# Fitting a helical minibinder to XerD

A phenylalanine, set in a helix among nonpolar neighbours, marks our site on the catalytic domain of the tyrosine recombinase XerD from Rickettsia bellii. The site spans helices, strands and loops, and includes several charged side chains. Every structure and every shift in binding here is a computer prediction, not a laboratory observation.

The target: KLPEILSIDDIKSLLEYCSQDISPEGARLNAMIHLLYASGLRVSELVSLKLSDILSNKVSREVKKIFSVLGKGNKERIIVINEPAINSLVKYLVVRDNFVNKTKPKNLIYLFPSSAAAGYMTRQNFAILLKSAALYAGLNPEHISPHVLRHSFASHLLEGGADLRVIQELLGHADISTTQIYTHLQTNHLKKALL

The starting binder, 80 residues long: ENLDEPIDFEPEAGGSDLAQWVASALNLIYNWLKETAKELQAELDAADAGESDLSEEEKAAKRARLEGAKELVRYMQENR

Here is the predicted structure of the unmutated complex.
């Protein structure tokens, strides 16, 4: 069975709900969801991002629109983020210090620091928070996961006219099969044409 | 090696937010790849001239990145 794909309207609903929580935890989750959707990052890459990956330098601290990460097999790949993701990160950076553990200075390097053993938010905790946000946004949490968001990103880029090879480079070839993407897209186009 | 060729990727007709995002992302990716390839080529040229301390392993990694970036730039030029 093909993985679930969220509609663009579902993504907008999720992001709109997340933007309403102005607490530090709300700003963090909003930034994480925006970044995940806009970039196609694997959840493991998202939670372990360092400030140095996303900020231009220590002085200006501007959020980069494009940067690279080392993915599976130490292969570099490109990450592009949109203006809503940048704006959400800017808001989160104002409150990021709430999550820094001063007794563990090494967690200072992470974009999303936490008291967890690794020094950054765990993938499991993020998935729980994402499902909760989806529930309150009126979506079915059983259909929502970081993997579904990543797959939705790929599908939405194809619908917007991006070439499949460019999408494969953005996602790292090994993580998404071309067949899964083409089959889902072709099914949606056929359904629309028949309606 | 036509790293100086400019491209302006335009959104598909309909003007949706998604189409605009895709066009913006393609432009960012394309320009980033061109600049990265230029930087990698310059670093490797300096190393080949004996002007840097890159190890053979570091050079091999940079050559692989350079070839990948150039291949994708060429692909985007040919299939825009």
């Amino acid at each position: 069975k093909l993985p679930e794909i969220l509609s663009i309207d579902d993504i907008k609903s999720l992001l709109e709900y997340c933007s309403q929580d102005i607490s530090p935890e709300g700003a963090r989750l909003n930034a994480m969801i925006h970044l995940l959707y806009a970039s196609g990052l694997r959840v493991s890459e998202l939670v372990s991002l360092k400030l140095s990956d996303i900020l231009s330098n220590k002085v200006s601290r501007e959020v980069k629109k494009i940067f690279s990460v080392l993915g599976k097999g130490n292969k570099e790949r490109i990450i592009v983020i949109n203006e809503p993701a940048i704006n959400s990160l800017v808001k989160y950076l104002v409150v990021r210090d709430n999550f820094v553990n001063k007794t563990k200075p090494k967690n200072l390097i992470y974009l999303f620091p936490s008291s967890a053993a690794a020094g950054y938010m765990t993938r499991q905790n993020f998935a729980i928070l994402l499902k909760s946000a989806a529930l309150y946004a009126g979506l079915n949490p059983e259909h929502i996961s970081p993997h579904v968001l990543r797959h939705s990103f790929a599908s939405h880029l194809l619908e917007g006219g991006a070439d499949l090879r460019v999408i494969q480079e953005l996602l790292g070839h090994a993580d998404i099969s071309t067949t899964q993407i083409y089959t889902h897209l072709q099914t949606n186009h056929l359904k629309k044409a028949l309606l | 090696e036509n790293l100086d060729e400019p491209i302006d990727f335009e959104p598909e007709a309909g003007g949706s937010d998604l189409a605009q995002w895709v066009a913006s992302a393609l432009n960012l990716i394309y320009n980033w790849l061109k600049e990265t390839a230029k930087e990698l080529q310059a670093e490797l040229d300096a190393a080949d001239a004996g002007e840097s301390d890159l190890s053979e392993e570091e050079k091999a990694a940079k050559r692989a990145r350079l070839e990948g970036a150039k291949e994708l730039v060429r692909y985007m030029q040919e299939n825009r």

This binder has no reliable modelled position on the target. Each round applies its changes to the best design so far.

## Round 1

D17E+L28W+E71W leaves predicted binding as poor as before. A longer acid and two large rings, spread over both binder helices, yield no dependable complex, so we keep the start.

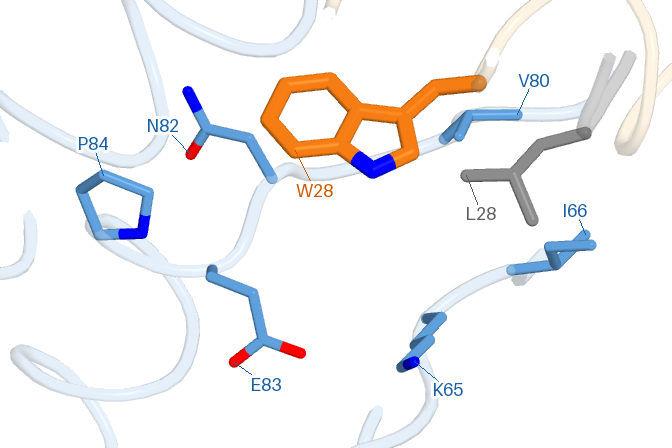
L28W near target Lys65, Ile66 and Val80, with the old side chain gray, the new one orange and target residues blue. Only one of the repeated predictions is pictured each time, with dashes for its possible hydrogen bonds; the text counts only contacts that most of the models share.

## Round 2

With W21F+W32T+L33V, the prediction is equally poor. Three side chains in the binder's first helix shrink, its placement stays uncertain, and the changes are dropped.

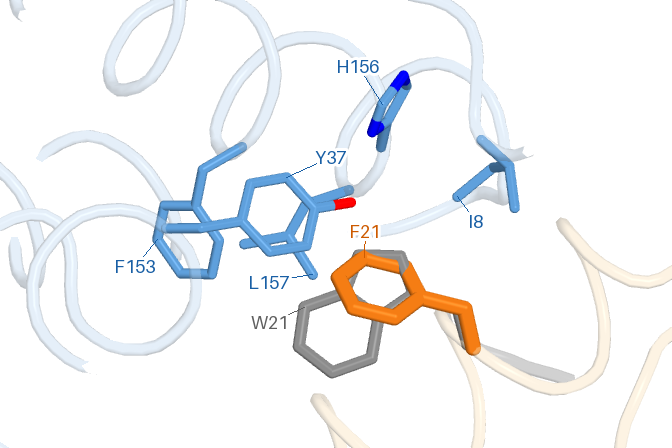
W21F near target Tyr37, Phe153 and Leu157, with the old binder overlaid on the new pose.

## Round 3

W21F+L33V+Y75L is predicted to be no help either, and the start stays. With no trustworthy contacts before or after, we learn little about these positions.

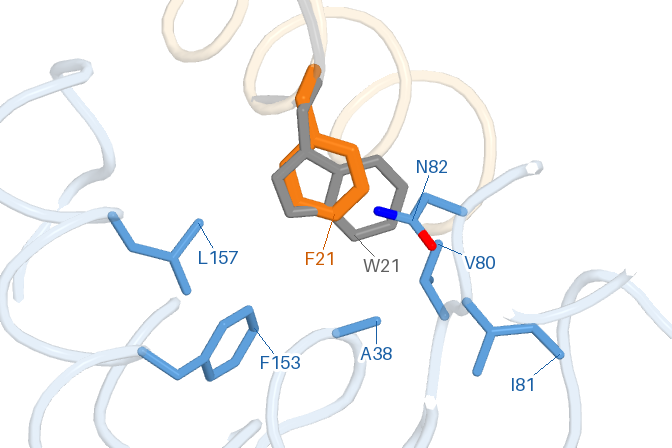
W21F beside target Ala38, Phe153 and Leu157.

## Round 4

With E12Q+L18I+W32Y, predicted affinity rises, and all three changes carry forward. The binder now has a credible position. Its Ile18 rests against target Ile8, His156 and Gly160, while its Tyr32 lies on target strand residues Ile66 and Ile78 and hydrogen-bonds to Ser68.

Gln12, in a binder loop, only grazes target Glu159, Gly160 and Gly161. Removing a negative charge near that glutamate may ease repulsion, but we cannot credit any one change.

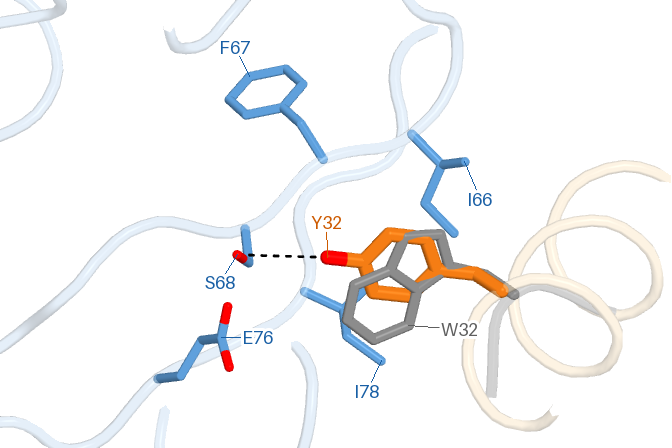
W32Y beside target Ile66, Ser68 and Ile78.

## Round 5

I29V is predicted to be harmless, with no real gain. Binder Ile29 touches target Ile78, Val80 and Leu170, whereas valine, one carbon smaller, reaches only Ile78. New contacts elsewhere, including binder Leu28 against target Val80, may compensate. We keep isoleucine.

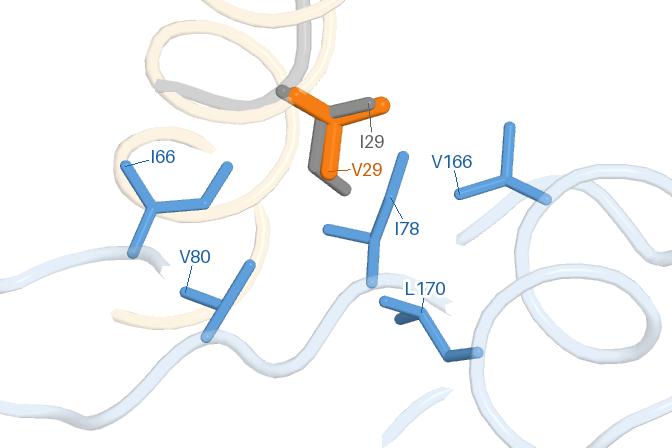
I29V with target Ile78, Val80 and Leu170.

## Round 6

I18L+Y32F+L72M leaves predicted affinity about level and is not retained. Binder Phe32 loses the hydrogen bond to target Ser68 but still covers Ile66 and Ile78, suggesting that the ring matters more than the hydroxyl. Binder Leu18 trades target Ile8 for Glu159, and binder Met72 trades target Glu169 for Val166.

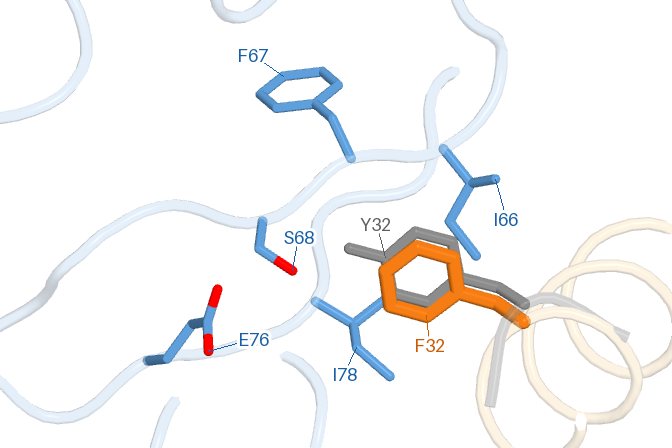
Y32F beside target Ile66, Ser68 and Ile78.

## Round 7

Q12L+L28A+L72I is predicted to be harmful, and we discard it. Binder Leu28 had leaned on target Lys65, and binder Leu72 on target Arg165 and Glu169; now the whole arrangement is uncertain. Alanine's short reach or isoleucine's different branching could spoil that packing, though the loop change may also contribute.

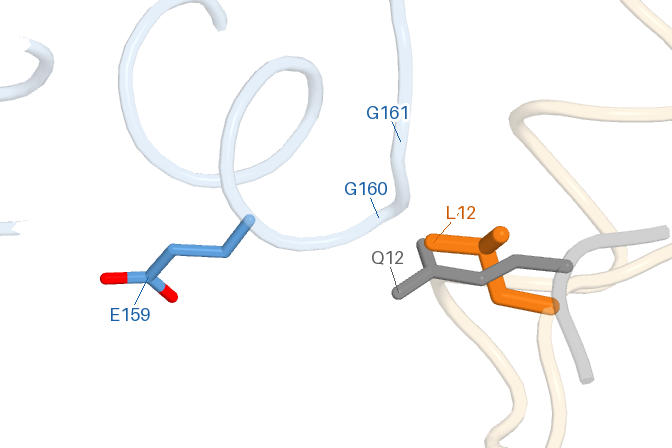
Q12L near target Glu159, Gly160 and Gly161.

## Round 8

Under W21T+R65Y+L72H, the modelled interface deteriorates, and no reliable placement remains. Binder Trp21 had nestled among target Ala38, Asn82, Phe153 and Leu157, a space threonine is probably too small to fill. Binder Arg65 had formed a salt bridge with target Glu76, which neutral tyrosine cannot do. Either loss, or the more polar binder His72, could be responsible. None is kept.

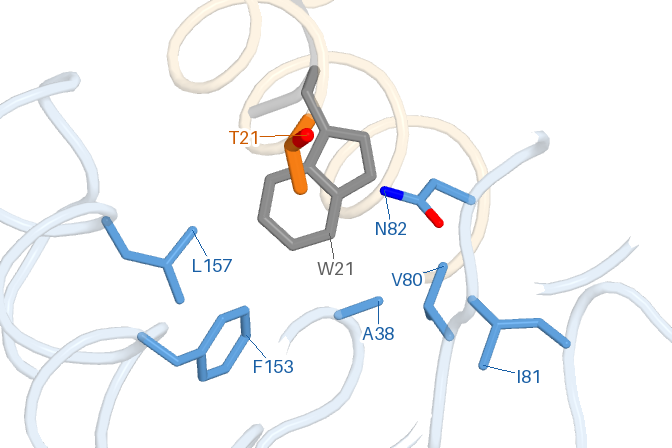
W21T among target Ala38, Asn82, Phe153 and Leu157.

## Round 9

Y32H+L72M+V73I makes little difference to predicted affinity and is set aside. Binder His32 keeps tyrosine's contacts with target Ile66 and Ile78, again without the Ser68 bond. In the binder's second helix, Met72 adds target Val166 to leucine's partners, while neither residue at position 73 makes lasting contact.

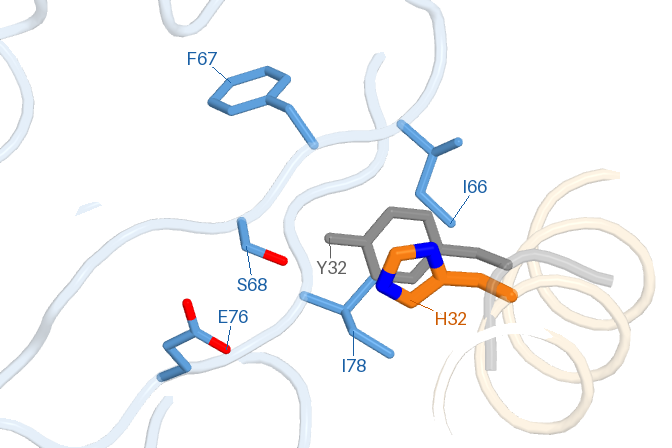
Y32H beside target Ile66, Ser68 and Ile78.

## Round 10

After I29W+L33W+E71H, predicted affinity falls, so the best design so far stands. Binder Ile29 and Leu33 had both met target Ile78, while binder Glu71 only brushed target Arg165. Two tryptophans one helical turn apart may overcrowd the surface, but the new complex is too uncertain to confirm this.

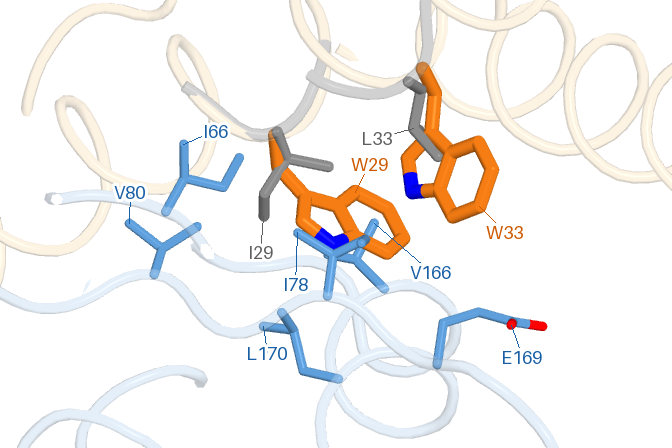
I29W+L33W near target Ile78, Val80, Glu169 and Leu170.

## Round 11

On its own, I18L is predicted to be neutral. Binder Leu18 keeps target His156 and Gly160 and exchanges Ile8 for Glu159. Isoleucine stays, but since either isomer serves, the gain in round 4 probably owes more to the other changes.

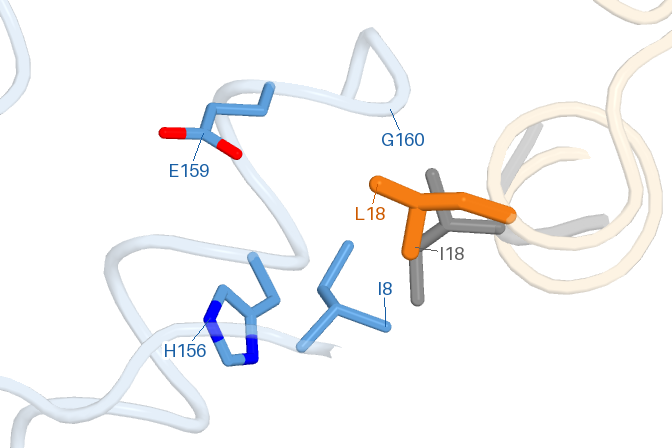
I18L with target Ile8, His156, Glu159 and Gly160.

## Round 12

The single change R65H makes predicted affinity fall. Binder Arg65 had paired with target Glu76, and with histidine the binder no longer settles convincingly. Histidine is shorter and mostly uncharged, so the lost salt bridge is a likely cause. Arginine stays.

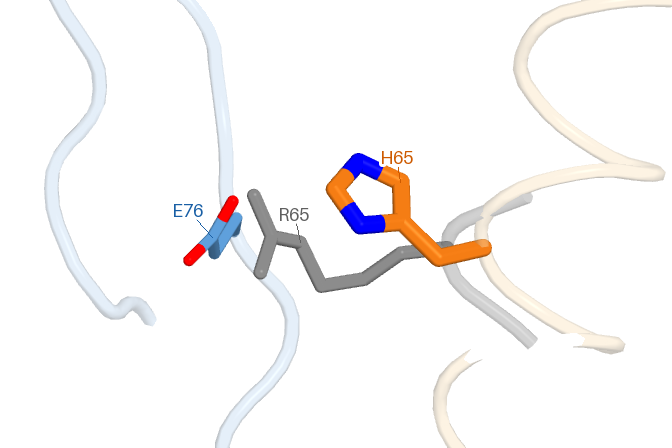
R65H beside target Glu76.

## Round 13

With Y32W+L33K+L72M, the modelled interface improves greatly, and all three changes carry forward. Binder Trp32 gives up tyrosine's hydrogen bond but spreads its larger ring over target Ile66, Phe67, Ser68 and Ile78. Where binder Leu33 touched target Ile78, lysine lies along target Glu169 and forms a salt bridge with it. Binder Met72 adds target Val166 to Arg165 and Glu169.

Methionine came with no gain in rounds 6 and 9, which points toward the ring, the charge pair or the combination. The start also had Trp32, so that residue alone is not enough.

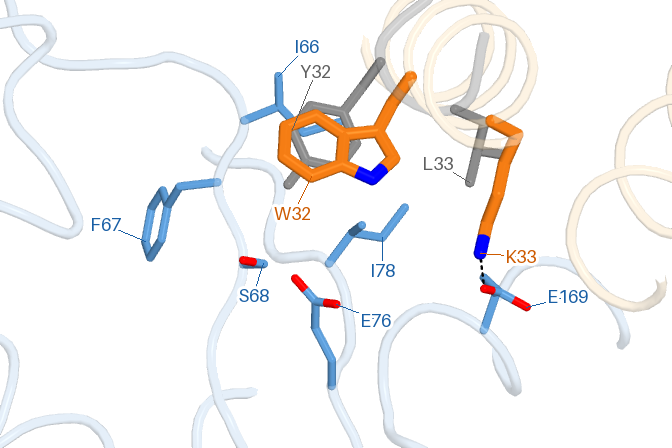
Y32W+L33K with target Ile66, Ser68, Ile78 and Glu169.

## Round 14

A25I is predicted to be helpful and joins the best design so far. Binder Ala25 scarcely reached target Val80, whereas isoleucine presses against target Leu157 and Leu170. This change comes alone, so it earns the credit, probably by filling a nonpolar gap beneath the binder's first helix.

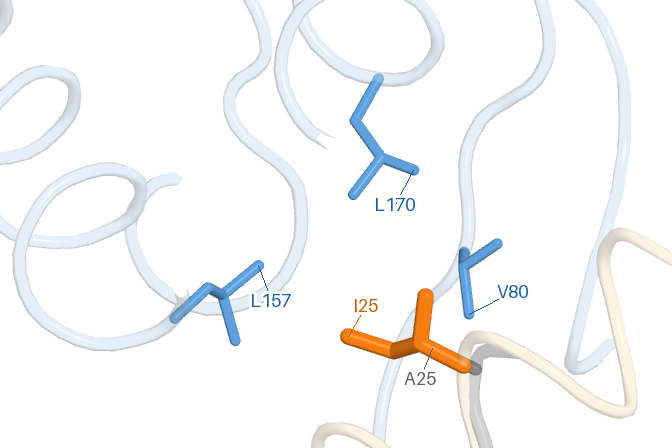
A25I among target Val80, Leu157 and Leu170.

## Round 15

With I18H+L28M+Y75D, predicted affinity falls steeply, and we reject the set. Binder His18 gains hydrogen bonds to the target backbone at His156 and Gly160, while binder Met28 loses target Ile66. Binder Asp75 forms a salt bridge with target Arg165 but gives up tyrosine's packing and hydrogen bond with target Asp163.

Elsewhere, binder Arg65 parts from target Glu76, and binder Ile25 from target Leu170. The new polar contacts apparently cannot repay such losses, perhaps because polar groups must shed water to make them.

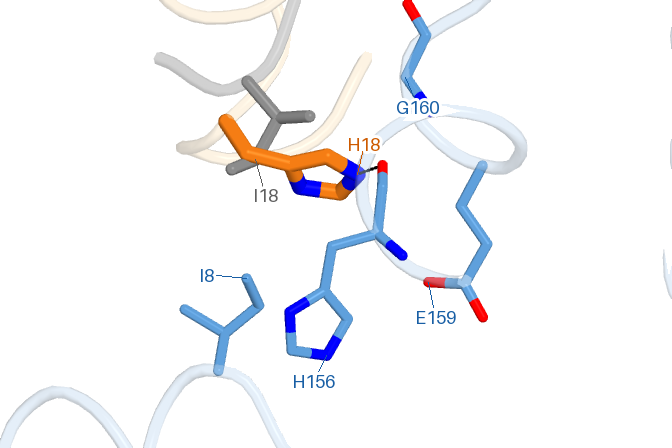
I18H with target Ile8, His156, Glu159 and Gly160.

## Round 16

D17E leaves predicted affinity essentially unchanged. Binder Asp17 has no regular partner, while the longer glutamate reaches target Lys12. That salt bridge may be too exposed to water to add much, and we keep aspartate.

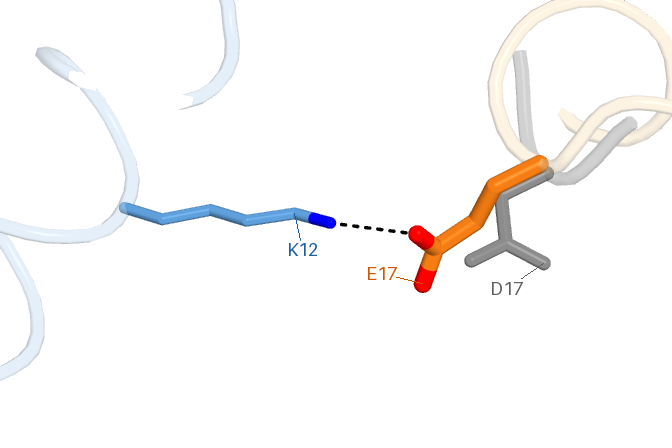
D17E beside target Lys12.

## Round 17

L26M+I29W+W32Y makes the modelled interface deteriorate and is dropped. Binder Met26 extends beyond target Val166 to Ala162 and Asp163, but binder Trp29 trades target Leu170 for Val166, and binder Tyr32 loses target Ser68. Binder Ile25 also leaves target Leu170. Both sets containing I29W fare worse, suggesting excess bulk, although neither isolates it.

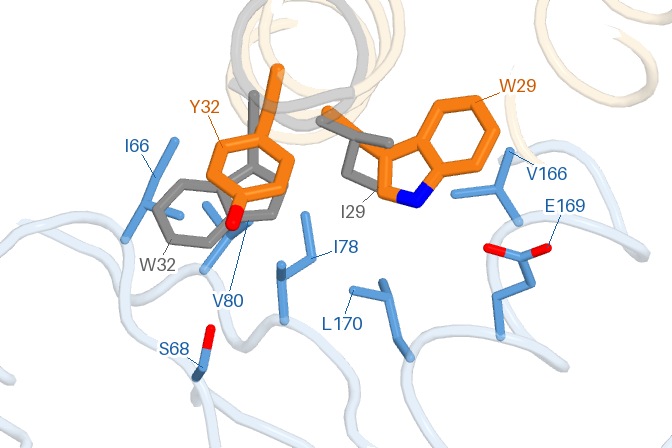
I29W+W32Y with target Ile66, Ser68, Ile78, Val166 and Leu170.

## What this target wants from a binder

The best design overall comes from round 14. It differs from the start by E12Q+L18I+A25I+L33K+L72M, with far better predicted binding and a confidently modelled interface.

Its sequence: ENLDEPIDFEPQAGGSDIAQWVASILNLIYNWKKETAKELQAELDAADAGESDLSEEEKAAKRARLEGAKEMVRYMQENR

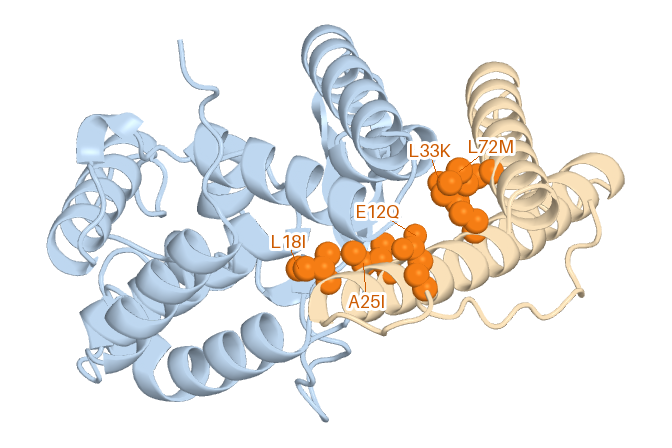
The final complex, with the target pale blue, the binder pale orange and side chains that differ from the start as orange spheres.

The predictions favor a continuous nonpolar face on the binder's first helix. Its Trp21 meets the opening phenylalanine, target Phe153, along with Tyr37, Ala38 and Leu157. Its Ile25, the clearest individual gain, spans target Leu157 and Leu170. Medium aliphatic side chains at binder positions 18, 22, 26, 28 and 29 extend this face, with leucine tolerated at 18 and valine at 29. Binder position 32 suits an aromatic ring over target Ile66 and Ile78, with tryptophan in the best combination.

Around that face, the predictions favor partners for the target's acids: binder Arg65 for Glu76, binder Lys33 for Glu169, and binder Tyr75 for Asp163. Binder Met72 adds flexible packing against target Arg165, Val166 and Glu169.

They argue against histidine at binder position 65. Less certainly, since these changes come in groups, they disfavor small residues at 21 and 28, tryptophan at 29, and histidine at 18 together with aspartate at 75. Extra hydrogen bonds and salt bridges do not guarantee higher predicted affinity, especially when existing packing is lost along the way.